User: Which surface does this minibinder cover on its target, a DUF386 domain-containing protein from Vagococcus zengguangii?

Target sequence: MLMDRYFVKDHHTLEKLAHFWPKIVELIEEIKVGHYSNGSHELSEGLTMNIFGYETNNQEERLFEVHQENIDIHVVLAGMEQVQLLMPGNYAEVVYDLSTDSATFQEVSDEKISCVIGDILVIDTEIAHKTGIMLEEKQAIKKVVFKLKV

Starting minibinder: MSSEARAFVSARAEEVDAESLSPSFPEALFALILGVSRVIREARRAGERRLDIELEFEVPSSEIPLFERVLDEYEEVYRSRGRSIDFDFTVLR

Here is the predicted structure of the unmutated complex.
């Protein structure tokens, strides 16, 4: 069974997701059948996606990241990873790099989830996430991450 | 008449796990969108060519036009792309 998980802040995010969701679901299918290469794709106003892979690692080798201008939608295409989350207020104030729409930092989190092939994970702005954490052993993972501008 | 796959999606505020972030509105819309997405993806994994989606939702009448718009967008996206699975919505009641 597919596991969809949603970490959203407010009504604005829900309306954004409602508007774009049919397109995002269809894009996932197009990626699976090979219609898109690895890399960054600008799809329409306010929607981009990044298709990429990496090797999972120990959690201490990974950093939390958080965004201010984009909602993240993560979809595992191959492999698996653990993701850790920190809600707004559970991490110290950070300095954002506006050119990358990100801030990175280290912190401890008790909220851990496993993401496997086909799972969709929605992460709103200001919700920090540490991805790429191995479950039992290091392994290759392939993902698409949609960025939906607020 | 045809034999075809069917799925049921219920949209209620309780189905959205956003309790700590207080996104009460529109919780039912969010649950609907994600539920519809899930049943379509599951039907595709099962190799279905057609899916009838029965919908039940409890929402204020002022929100019905937004729900109808979202459902229309699902139909438009799938029709315009000529995908391997077709679906129809049936709103219960």
């Amino acid at each position: 069974m597919l596991m969809d998980r949603y970490f959203v802040k407010d009504h604005h995010t829900l309306e954004k997701l409602a508007h774009f969701w049919p397109k995002i679901v269809e894009l996932i299918e197009e990626i699976k059948v090979g219609h898109y290469s690895n890399g960054s794709h600008e799809l329409s106003e306010g929607l981009t996606m990044n298709i990429f892979g990496y090797e999972t690692n120990n959690q201490e080798e990974r950093l939390f990241e958080v965004h201010q201008e984009n909602i993240d939608i993560h979809v595992v295409l191959a492999g698996m990873e653990q993701v850790q989350l920190l809600m707004p207020g559970n991490y110290a104030e950070v300095v954002y790099d506006l050119s990358t729409d990100s801030a990175t930092f280290q912190e401890v989190s008790d909220e851990k989830i496993s993401c496997v092939i086909g799972d969709i994970l929605v992460i709103d702005t200001e919700i920090a996430h540490k991805t790429g954490i191995m479950l039992e052993e290091k392994q290759a993972i392939k993902k698409v991450v949609f960025k939906l501008k607020v | 008449m045809s034999s075809e796959a069917r799925a049921f999606v219920s949209a209620r505020a309780e189905e959205v796990d956003a309790e700590s972030l207080s996104p009460s509105f529109p919780e039912a819309l969010f649950a609907l969108i994600l539920g519809v997405s899930r049943v379509i993806r599951e039907a595709r994994r099962a190799g279905e060519r057609r899916l009838d989606i029965e919908l039940e939702f409890e929402v204020p009448s002022s929100e019905i036009p937004l729900f109808e718009r979202v459902l229309d967008e699902y139909e438009e996206v799938y029709r315009s792309r000529g995908r391997s699975i077709d679906f129809d919505f049936t709103v219960l009641r």

Reply: It covers a largely helical face. The binder's first helix lies across target Y6, L14, L17, A18 and W21 and reaches D4, while its second helix meets target P22, K23, E26 and E30. All structures and outcomes here are computed, and none has experimental confirmation.

User: What happens with F30M and R41I, both in the binder's first helix?

Reply: The pair is predicted to impair binding. In the starting design, F30 rests against target Y6, L14 and L17, and R41 forms a salt bridge with target D4. The replacements remove an aromatic ring and a positive charge, but the variant cannot be placed reliably, so its new contacts are unknown.

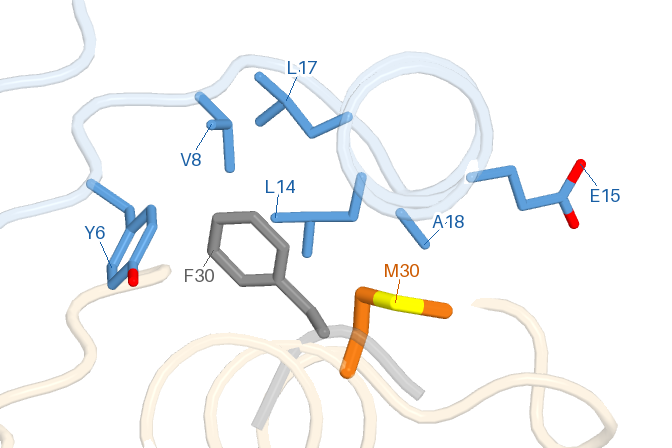
Binder F30M near target Y6, L14 and L17, with the old side chain gray, the new one orange and target residues blue. Dashes in these pictures mark polar contacts in a single prediction; some don't hold up in repeat predictions, and the text doesn't count them.

User: And F30A, L34I and R41V, again from the start?

Reply: The predicted effect is negative, and the binding position is again uncertain. Binder L34 normally touches target Y6 and W21, beside F30. Alanine probably leaves that hydrophobic patch underfilled, and valine cannot pair with target D4. The starting design remains the current lead.

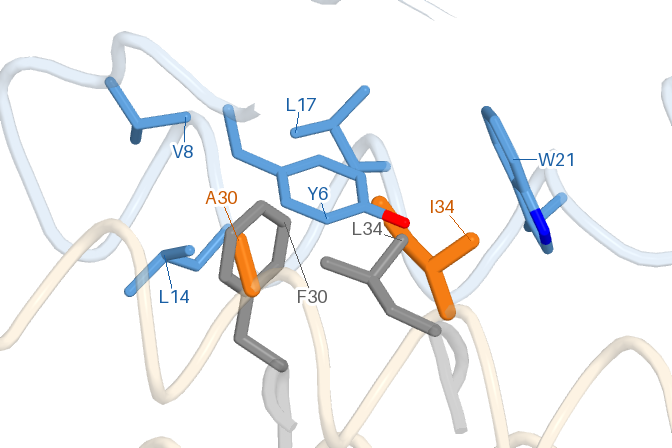
Binder F30A and L34I beside target Y6, L14, L17 and W21.

User: What about I33L and R45E in the first helix, with Y78A in the second?

Reply: This step is predicted to improve binding greatly, and all three replacements enter the current lead. Binder L33 keeps isoleucine's contacts with target A18 and W21, and leucine generally suits a helix better. Position 45 trades a contact with target L2 for a salt bridge to target K32. A78 still touches target E26, though without tyrosine's hydrogen bond. Any of these changes could contribute to the gain.

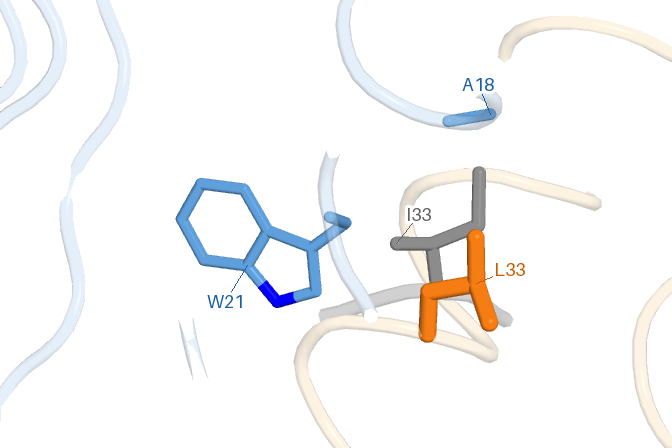
Binder I33L next to target A18 and W21.

User: How do F30L, I40L and R41V fare on that background?

Reply: They are predicted to be strongly deleterious. In the current lead, binder F30 also reaches target W21, while R41 pairs with target D4, hydrogen-bonds to the backbone of G118 and lies against I120. Valine has neither the reach nor the polar groups for this. Binder I40 has no consistent target contact, and the variant yields no dependable arrangement.

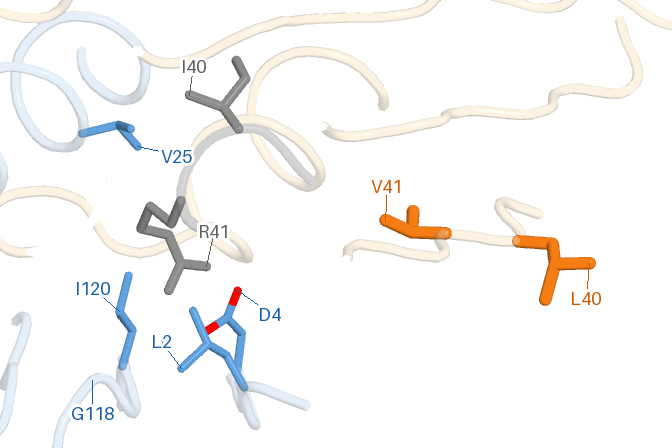
Binder R41V and I40L, overlaid on the earlier design's pose, near target D4, G118 and I120.

User: What comes of S24E in the loop before the first helix, plus L33I and L34I?

Reply: The predicted effect is strongly negative. Binder S24 hydrogen-bonds to target H11, whereas E24 finds no stable partner. I33 still touches target A18 and W21, but I34 retains only Y6. The binder shifts, and its F30 loses target L17 and W21. Isoleucine branches close to the backbone, so two neighboring isoleucines may fit this surface poorly.

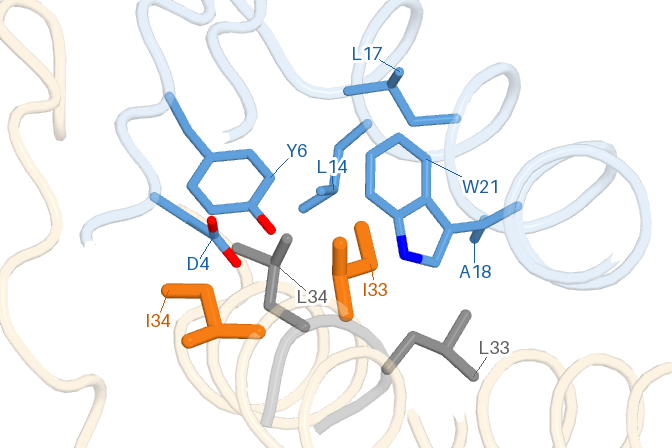
Binder L33I and L34I facing target Y6, A18 and W21.

User: What about E27A and R44L in the first helix, with I85T in a strand?

Reply: These are predicted to impair binding severely, with no trustworthy placement of the binder. Beforehand, binder E27 leans on target L14, R44 makes a salt bridge with target E26, and I85 only grazes that glutamate. Leucine cannot offset the target's negative charge, a plausible cost, although the shorter side chain at 27 may matter too.

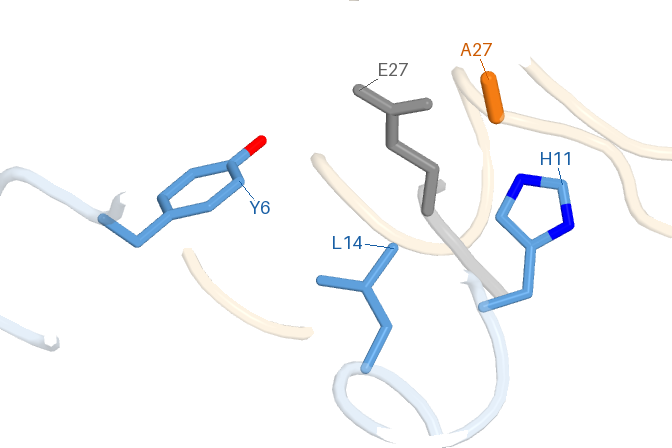
Binder E27A, overlaid on the earlier design's pose, near target Y6, H11 and L14.

User: And F30L together with Y74F in the second helix?

Reply: The combination is predicted to be highly deleterious. Binder L30 keeps target Y6 and L14 but misses L17 and W21, suggesting that leucine is too small to span the patch. F74 keeps target P22 and loses V25. The binder also moves, breaking the hydrogen bonds from its S24 to target H11 and from its R41 to target G118.

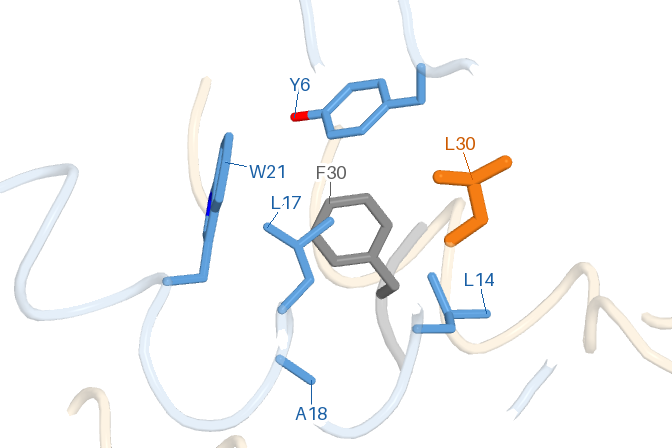
Binder F30L among target Y6, L14, L17 and W21.

User: What if F30L is paired with L34I?

Reply: The predicted effect is large and negative. Binder F30 and L34 both touch target Y6 and W21 in the current lead, so this step reshapes adjoining parts of one hydrophobic contact. Poorer packing is a reasonable guess, but the modelled complex is too uncertain to show it.

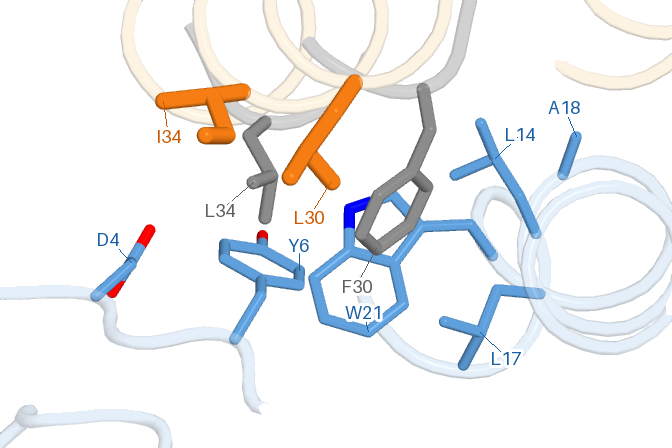
Binder F30L and L34I around target Y6 and W21.

User: How about E42Y and R44L, toward the end of the first helix?

Reply: This step is predicted to impair binding sharply and gives no reliable geometry. Binder E42 hydrogen-bonds to the backbone of target L2, and bulky tyrosine may not reproduce that. R44L again removes the partner of target E26. Both variants carrying it fare badly, though each has other replacements.

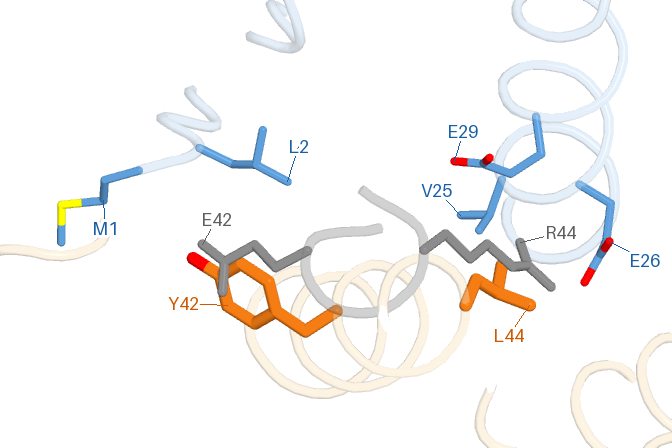
Binder R44L and E42Y near target L2, E26 and E29.

User: What do L66K and Y74F do in the second helix?

Reply: They are predicted to be beneficial, and both join the current lead. Binder F74 touches target P22 and V25 just as tyrosine does, so the hydroxyl appears dispensable. Position 66 has no lasting target contact before or after. Elsewhere, binder E27 gains target H11 and binder R81 loses some packing on target E30, which hardly explains the gain. The result does point to F30L as the likelier liability in the earlier pairing with Y74F.

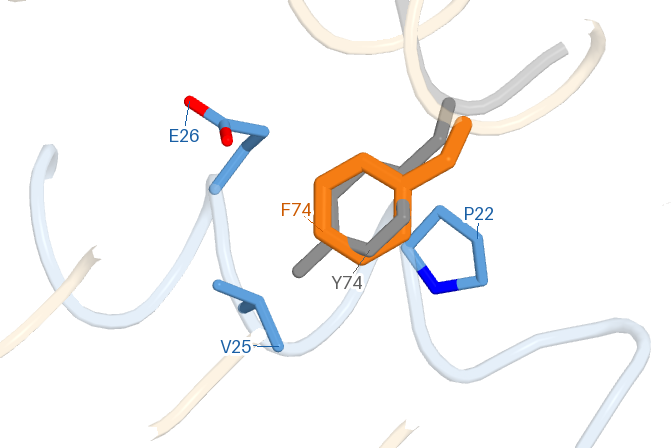
Binder Y74F beside target P22 and V25.

User: What follows from P26V and R41F in the first helix, with V77A in the second?

Reply: The predicted effect is strongly negative, and the binder's position is unresolved. In the current lead, binder P26 nestles against target H11, L14 and E15, and V77 against target P22 and K23. Both contacts may suffer. Phenylalanine at 41 supplies bulk, but cannot reproduce arginine's bonds to target D4 and G118.

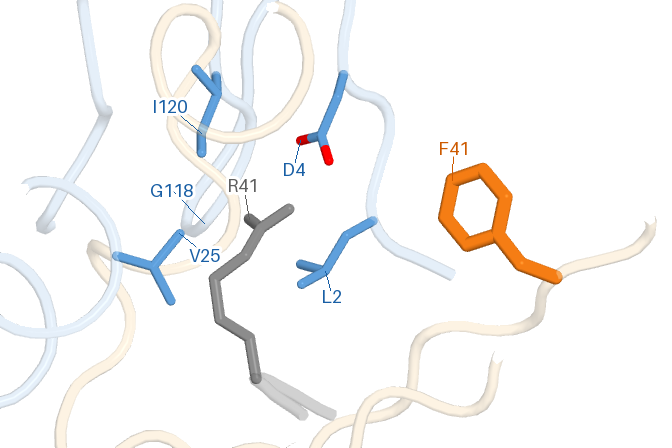
Binder R41F, overlaid on the earlier design's pose, near target D4, G118 and I120.

User: And L21F in the loop, with E27D and L34I?

Reply: Together they are predicted to impair binding substantially. Binder F21 gains a contact with target V8, but D27 only brushes target L14, whereas the longer glutamate rests on both H11 and L14. I34 again loses target W21, as does binder F30 in the shifted complex. New peripheral contacts, including a salt bridge from binder K66 to target E15, apparently cannot compensate.

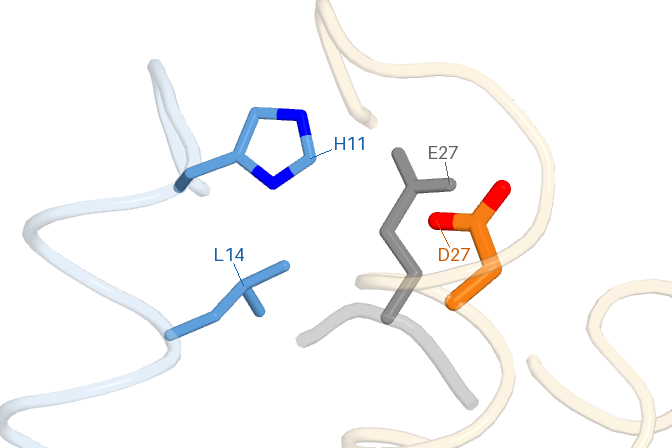
Binder E27D near target H11 and L14.

User: What about F30L and L34I with D86T in a strand?

Reply: This step is predicted to be markedly deleterious. Of the target residues that positions 30 and 34 contact, only Y6 stays in touch with either, so both lose W21. The binder is displaced, and its E27 leaves target H11 and L14. Neither residue at 86 engages the target consistently, making the hydrophobic pair the likelier cause.

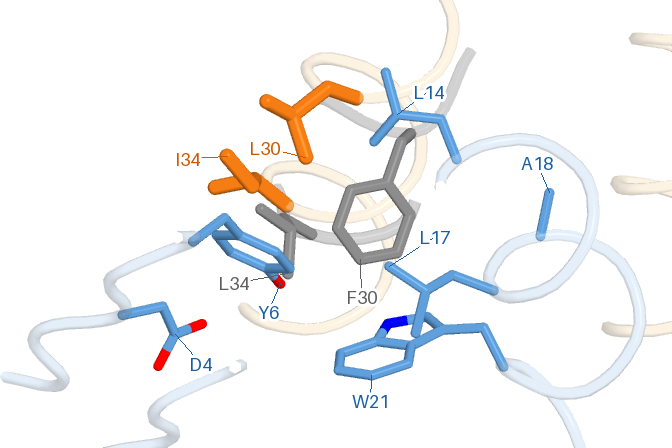
Binder F30L and L34I facing target Y6, L14, L17 and W21.

User: How does P26I fare alongside L34I?

Reply: The predicted effect is very negative, with no credible placement to inspect. Proline suits the start of a helix, and binder P26 fits against target H11, L14 and E15, where isoleucine may be too bulky. L34I could equally be responsible, since it misses target W21 whenever a variant carrying it can be placed.

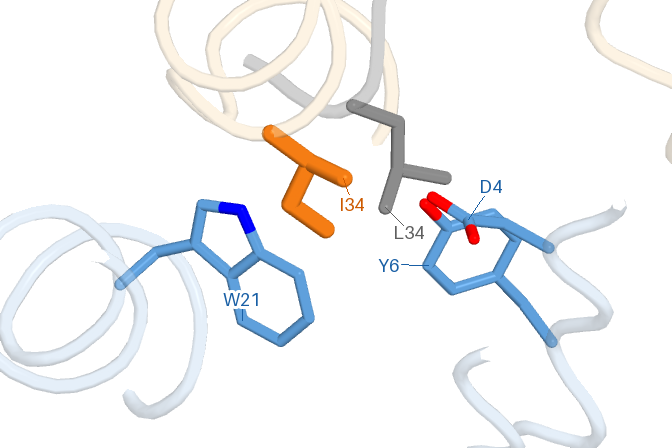
Binder L34I near target D4, Y6 and W21.

User: What about S24P in the loop, with F74M and R81K in the second helix?

Reply: These are predicted to improve binding, and all are carried forward. Binder P24 rests against target H11 in place of serine's hydrogen bond, and may stiffen the loop. M74 keeps target P22 but loses V25. K81 touches target E30 without arginine's salt bridge, yet avoids its close approach to the like-charged target K23. Binder E73 also gains target P22, and binder V77 gains target E26. No single replacement can be credited.

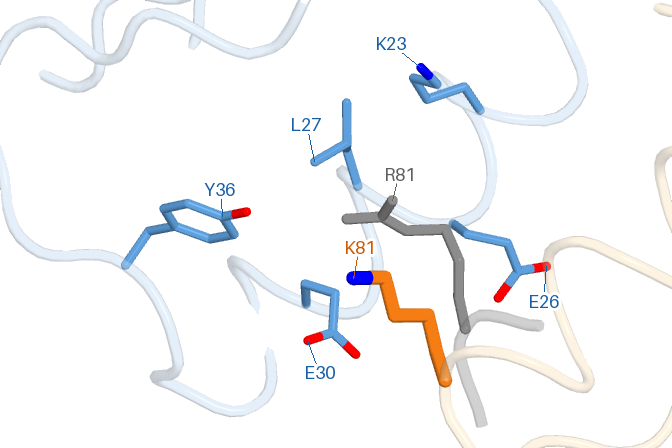
Binder R81K near target K23, E26 and E30.

User: Which design is best overall, and what does this target want?

Reply: The current lead, carrying S24P, I33L, R45E, L66K, Y74M, Y78A and R81K, is best. It is predicted to bind far better than the start, with a confidently modelled interface.

Final sequence: MSSEARAFVSARAEEVDAESLSPPFPEALFALLLGVSRVIREAREAGERRLDIELEFEVPSSEIPKFERVLDEMEEVARSKGRSIDFDFTVLR

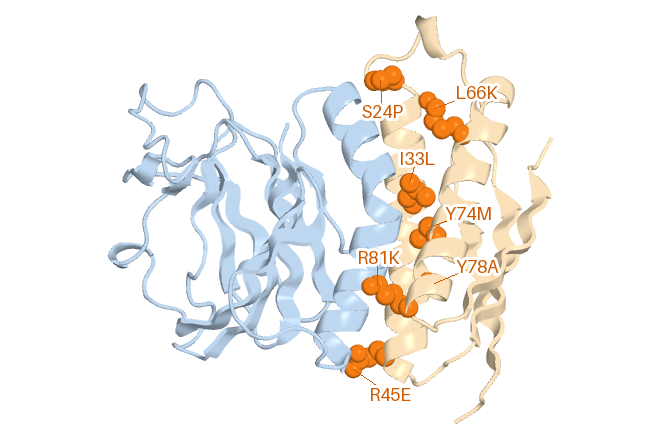
The whole final complex, with the target pale blue, the binder pale orange and side chains that differ from the start as orange spheres.

The predictions favor a hydrophobic center on the binder's first helix: phenylalanine at 30 spanning target Y6, L14, L17 and W21, with leucines at 33 and 34 also meeting W21. Nearby, they favor compact P24 and P26 against target H11, and the reach of E27 toward target Y6 and L14.

Around that center, the favored charges complement the target: binder R41 for target D4 and the G118 backbone, binder R44 for target E26, and binder E45 for target K32. The second helix appears more tolerant, accepting phenylalanine or methionine at 74 against target P22, alanine at 78 and lysine at 81.

The predictions argue against smaller side chains at binder position 30, isoleucine at 34, valine or isoleucine at 26, shortening E27, and hydrophobic replacements for R41 or R44. Every step combines replacements, so these preferences are inferred from recurring patterns.